Target, a CarboxypepD_reg-like domain-containing protein from Dokdonia: MSYGQIEIRGKVISEYTKEPIWTGYEIKPNIEKHPISYSSEDGSYLIEYLEPNKEYEIILLVYGYEKPLKYIVKTNNGITYKDFLIEPNCNWKTKAQNDWDTSKAQFLLFGSIAPIMNTKADDSFEKKYGIEYFDFGCQPPTFECIIMYNEKIAELMDEKYGKTWRDKARKDIIGL

Starting antibody Fv: VH: EVQLLESGGDLIQPGGSLRLSCAASGVIIFFNAMSWVRQAPGKGLEWVSIILPFGKISYADSVKGRFTISRDNSKNTLYLQMHSLRAEDTAVYYCARLDSDDAFEVWGKGTTVTVSS VL: DIVMTQSPSFLSASVGDRVTITCRASQGVSKTWAWYQQKPGKAPKLLIQAADELQSGVPSRFSGSGSGTEFTLTISSLQPEDFATYYCQQSGPNHITFGQGTKVEIK

The site was mostly loops, with an aromatic and aliphatic patch around W22, Y38, L61 and Y63, the stretch from F110 to M117, and a segment around C138. The heavy chain (HC) reached all of these, while the light chain (LC) lay mainly along I113 to M117. Antibody residues carry an HC or LC label and are numbered sequentially along each chain; unlabelled residues are the target's. Every structure, gain, loss and tie here was computed, not measured. Each variant was built on and compared with the current lead, initially the starting Fv.

HC F31->I with LC S91->I was predicted to bind much more weakly. HC F31 had rested against L61 and Y63, while LC S91 only grazed I113 and A114. No reliable complex emerged, so neither the lost ring nor the added bulk could be singled out.

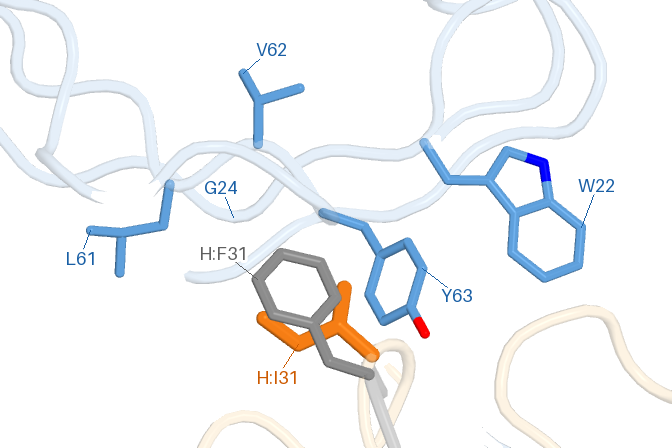
HC F31->I near L61, V62 and Y63, with the old side chain gray, the new one orange and target residues blue. In every panel, a dashed line is a polar contact in that particular model; the description keeps to bonds found in a majority of the models.

LC V29->Y was predicted to bind more tightly and became the current lead. The valine in CDR-L1 had scarcely reached P115 and I116, whereas the tyrosine lay against M117, a plausible gain since methionine pairs well with aromatic rings. Neighbours adjusted too: HC L52 picked up S112, and HC D102 met I113 but lost its hydrogen bond to the C138 backbone.

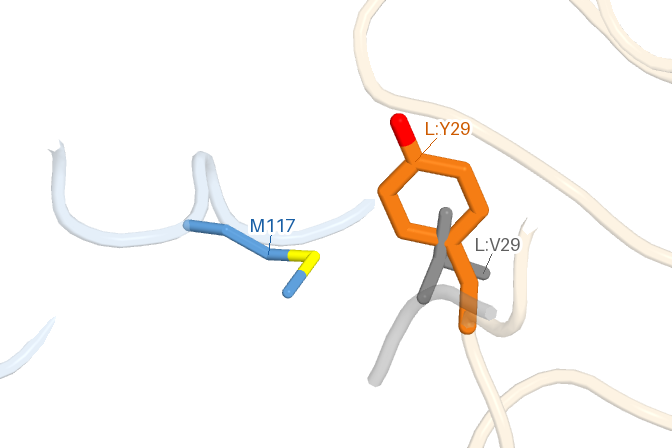
LC V29->Y beside M117, with the old binder laid onto the new pose.

Combining HC F54->Y, HC S58->Y and HC D102->L was predicted to be helpful, and all three swaps were carried forward. In CDR-H2, HC Y54 kept the phenylalanine's contacts with F110 and P140, added Y63 and F143, and hydrogen-bonded to the F143 backbone. HC S58 had hardly touched I113, but tyrosine covered S112 and I113 and hydrogen-bonded to the G111 backbone. In CDR-H3, a leucine against A114 replaced an acid against I113, perhaps sparing the cost of burying a charge. The credit could not be divided among them.

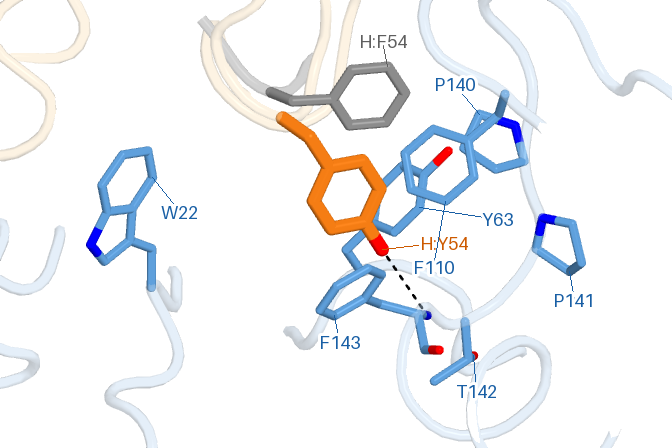
HC F54->Y near Y63, F110, P140 and F143.

Weaker binding was predicted for HC I28->L plus HC L102->V. The CDR-H1 isoleucine had touched Y38 and L61; leucine kept Y38 but traded L61 for the charged E26. The shorter HC V102 met I113 instead of A114, and HC F30 lost Y38. Both swaps preserved hydrophobicity, so shape may have been the problem.

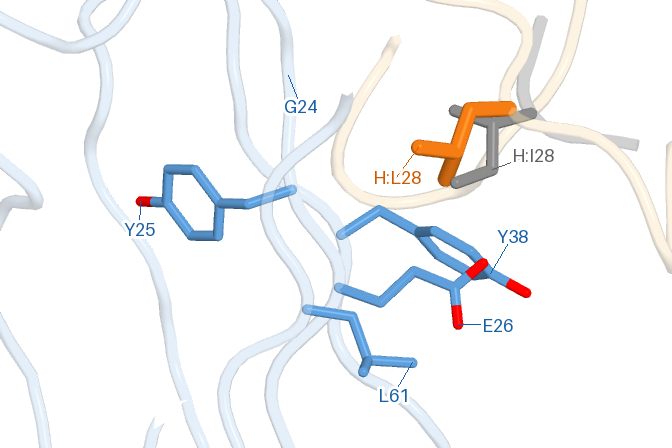
HC I28->L near E26, Y38 and L61.

HC I28->K together with HC F31->I was predicted to be harmful. The lysine formed a salt bridge with E26 but gave up Y38 and L61. HC F31 had covered L61, V62 and Y63, whereas isoleucine only brushed Y63. An exposed ion pair probably could not repay that much lost nonpolar contact.

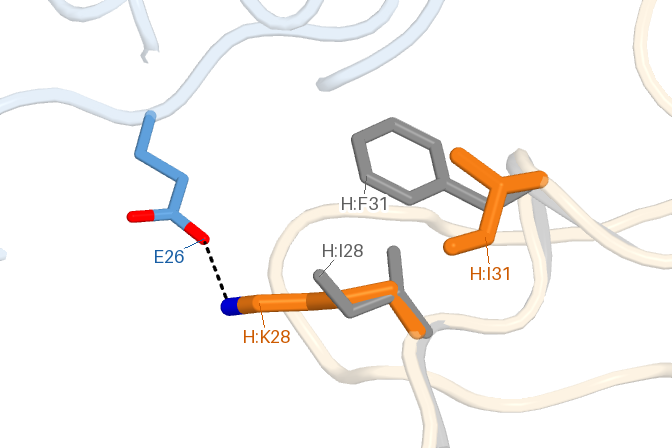
HC F31->I and HC I28->K with E26, the old binder laid onto the new pose.

The variant with HC I50->T, HC L52->Y and LC I96->T was predicted to bind far more weakly. Both isoleucines had pressed against I113, and HC L52 had fitted against G111, S112 and C138. The new complex was too uncertain to read contacts from. Making the surroundings of I113 smaller and more polar was one possible cause, and crowding by the tyrosine another.

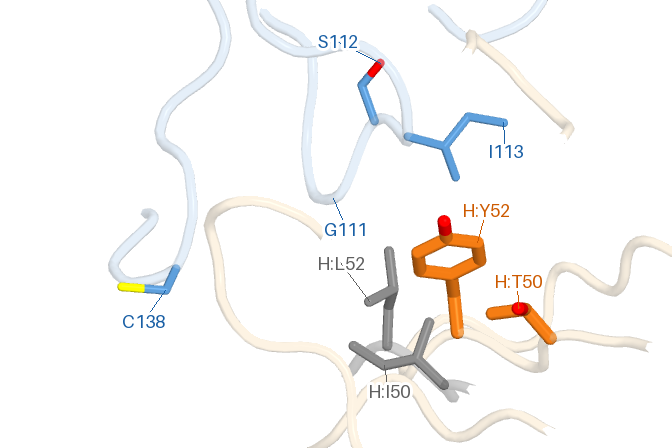
HC L52->Y and HC I50->T near G111, S112, I113 and C138.

HC F31->L, HC I50->P and HC K56->F together were predicted to weaken binding. HC L31 held Y63 but not L61 or V62, again suggesting that an aliphatic side chain could not match the ring. Proline still touched I113, and HC F56 reached F110 and G111 where lysine had only skimmed G111. Meanwhile HC I28 lost L61, and HC L52 moved from G111 and S112 to I113.

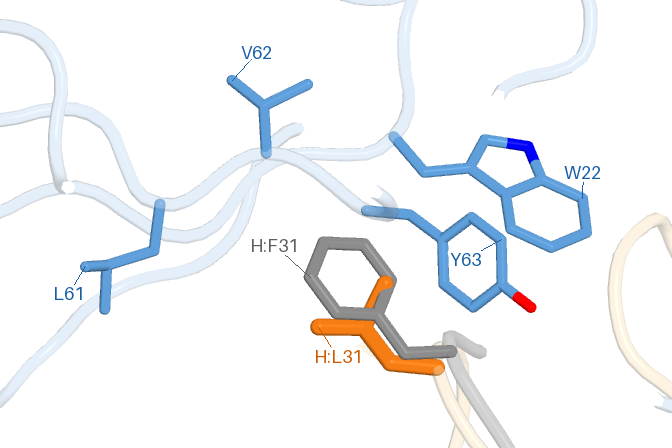
HC F31->L near W22, L61, V62 and Y63.

HC F30->G, HC Y58->H and LC S91->A were predicted to be harmless as a set, which left the current lead in place. Glycine gave up nearly all of the ring's contact with W22, T23 and Y38, although HC F31 picked up W22 and may have compensated. Histidine kept the G111 backbone hydrogen bond and the I113 contact, losing S112. LC A91 remained as marginal as the serine.

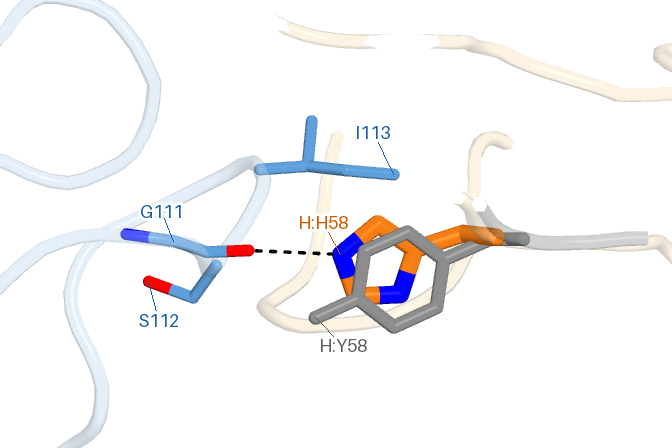
HC Y58->H beside G111, S112 and I113.

For HC I28->S with LC G28->N and LC I96->L, the prediction was weaker binding. Serine retained Y38 but lost L61. The asparagine made no lasting contact where glycine had grazed M117, and LC L96 still met I113. Losing L61 was a recurring feature of swaps at HC 28, though none was tested alone.

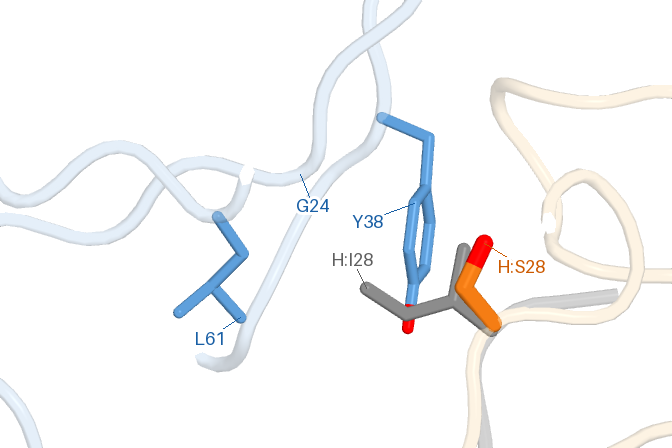
HC I28->S near G24, Y38 and L61.

HC F30->W plus LC T32->D was predicted to be neutral and was not kept. Tryptophan covered the same W22, T23 and Y38 as phenylalanine, while HC I28 lost Y38. LC T32 had only brushed A114, and the aspartate had no stable partner. With both glycine and tryptophan appearing in neutral variants, HC 30 looked tolerant despite its extensive contacts.

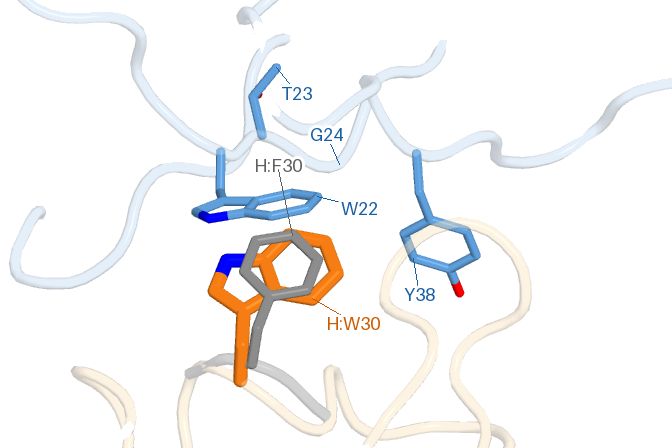
HC F30->W near W22, T23 and Y38.

HC Y54->K with HC K56->Q was predicted to bind more tightly, and this pair entered the current lead. HC K54 stayed against F110 and F143 but gave up Y63, P140 and the tyrosine's backbone hydrogen bond. HC Q56 settled against G111, which the old lysine had hardly reached, and framework HC N73 gained E41. Lysine can pair favorably with aromatic faces, but the contacts alone did not explain the gain.

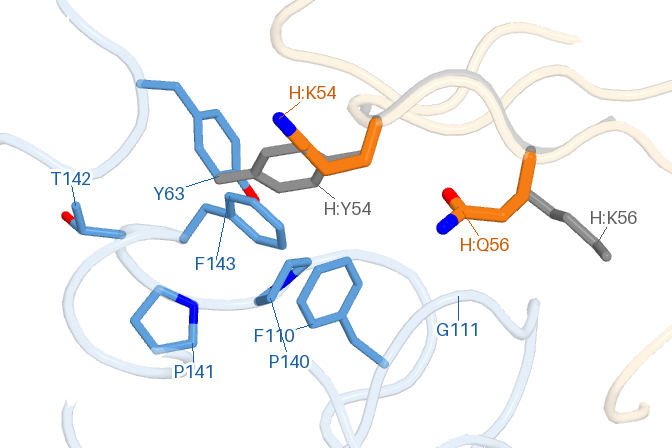
HC Y54->K and HC K56->Q near F110, G111 and F143.

Much weaker binding was predicted for HC Y58->D, HC L98->F and LC N94->F. Aspartate lost the G111 hydrogen bond and S112, and scarcely reached I113. The phenylalanines made firmer contacts than their predecessors, HC F98 with I113 and C138 and LC F94 with I116. However, the pose shifted: HC F30 left T23 and Y38, and HC F31 lost a backbone hydrogen bond that the current lead made to Q139. Local gains apparently came at the expense of the overall fit.

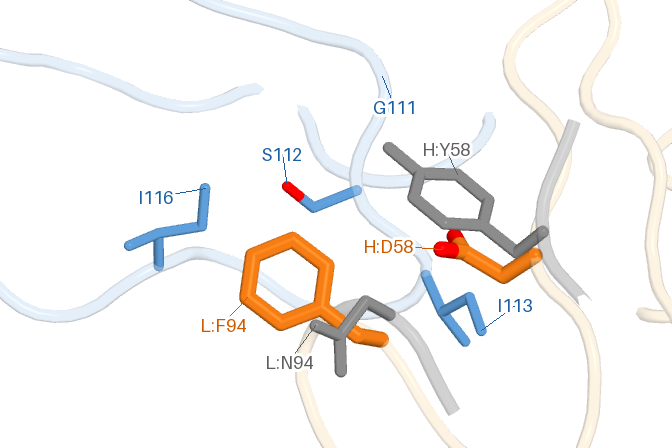
HC Y58->D and LC N94->F near G111, S112, I113 and I116.

HC F31->Y alone was predicted to be very harmful. Tyrosine kept the contacts with L61, V62 and Y63 and added hydrogen bonds to their backbone, while the Q139 bond and the HC N73 contact with E41 disappeared. Those changes did not readily account for so large a drop. The hydroxyl may have been costly to bury or awkward to fit.

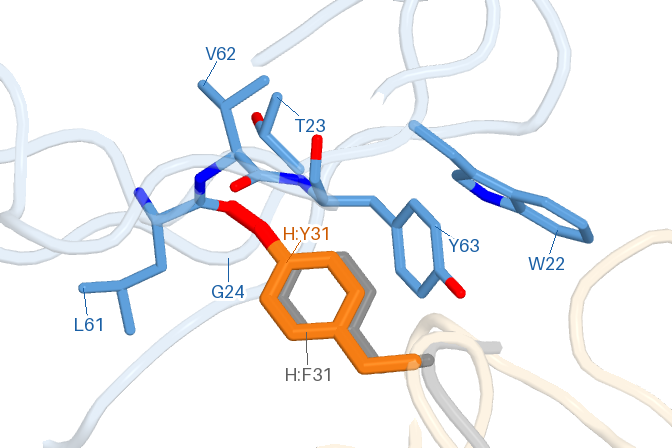
HC F31->Y near W22, L61, V62 and Y63.

HC F31->D, also on its own, was predicted to bind far more weakly. Aspartate touched only Y63, giving up L61, V62 and the Q139 bond. New contacts from HC K54 to Y63 and HC R71 to W22 did not rescue it. A short, charged side chain was probably a poor match for this nonpolar patch.

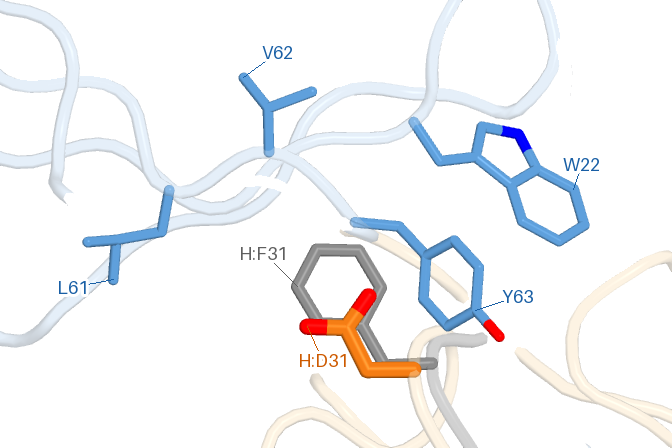
HC F31->D near W22, L61, V62 and Y63.

Pairing HC I50->Q with HC Y58->V was predicted to do considerable harm. Both still touched I113, but glutamine put a polar amide against it, and valine lost S112 and the G111 hydrogen bond. CDR-H1 also lost its hold on T23 and Q139, along with the HC F30 contact to Y38, so the disturbance seemed to spread across the site.

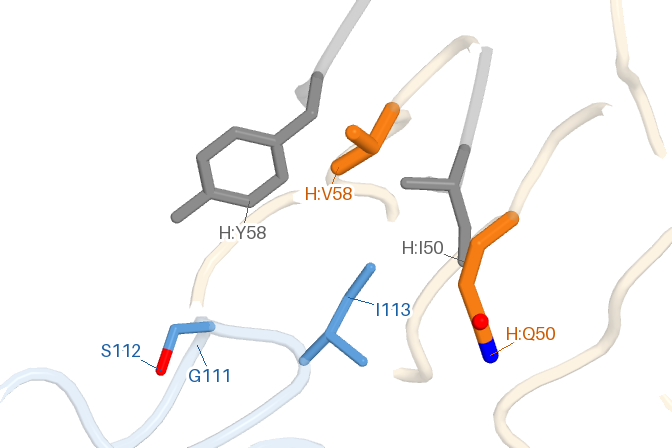
HC Y58->V and HC I50->Q beside G111, S112 and I113.

HC L52->F with LC G92->T was predicted to bind much more weakly. Phenylalanine kept G111, S112 and C138 and added I113, and threonine preserved the glycine's backbone hydrogen bond with A114. Yet the heavy chain lost contacts with T23, Q139 and E41. Extra bulk at either position may have nudged the Fv out of its seat.

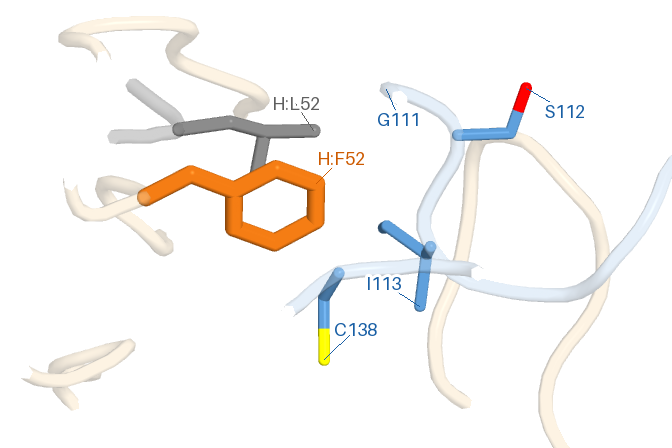
HC L52->F near G111, S112, I113 and C138.

The best design overall carried LC V29->Y, HC F54->K, HC K56->Q, HC S58->Y and HC D102->L. It was predicted to bind much more tightly than the start, with a confidently modelled interface, although the LC Y29 contact with M117 was no longer evident.

Final sequence: VH: EVQLLESGGDLIQPGGSLRLSCAASGVIIFFNAMSWVRQAPGKGLEWVSIILPKGQIYYADSVKGRFTISRDNSKNTLYLQMHSLRAEDTAVYYCARLDSDLAFEVWGKGTTVTVSS VL: DIVMTQSPSFLSASVGDRVTITCRASQGYSKTWAWYQQKPGKAPKLLIQAADELQSGVPSRFSGSGSGTEFTLTISSLQPEDFATYYCQQSGPNHITFGQGTKVEIK

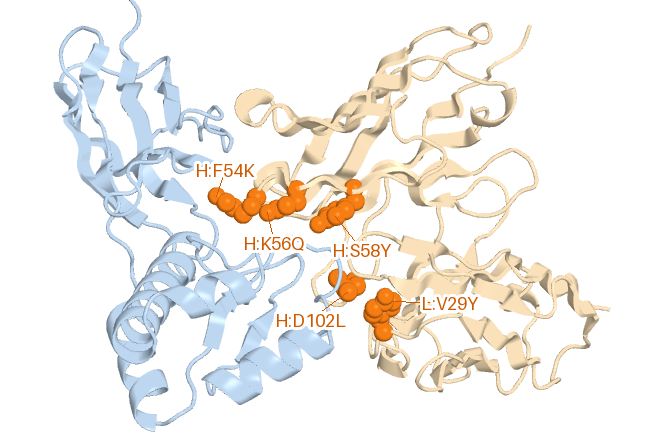
The whole final complex, with the target pale blue, the binder pale orange and side chains that differ from the start as orange spheres.

The predictions favored phenylalanine at HC 31 against L61, V62 and Y63, the clearest requirement because even tyrosine was poorly tolerated alone. Evidence from combined swaps favored HC I28 spanning Y38 and L61, and aliphatic side chains around I113 from HC I50, HC L102 and LC I96. Along G111 to I113, it favored leucine at HC 52 and a ring able to hydrogen-bond to the backbone at HC 58. LC G92 and LC P93 supplied further backbone bonds, to A114 and I113.

Tyrosine was favored at LC 29, as was the HC K54 and HC Q56 pair near F110, G111 and F143, while HC 30 appeared flexible. The changes to avoid were replacing HC F31, putting polar residues at HC 50, shortening HC 58 to aspartate or valine, and crowding HC 52 with an aromatic ring, even when the swap offered an extra contact.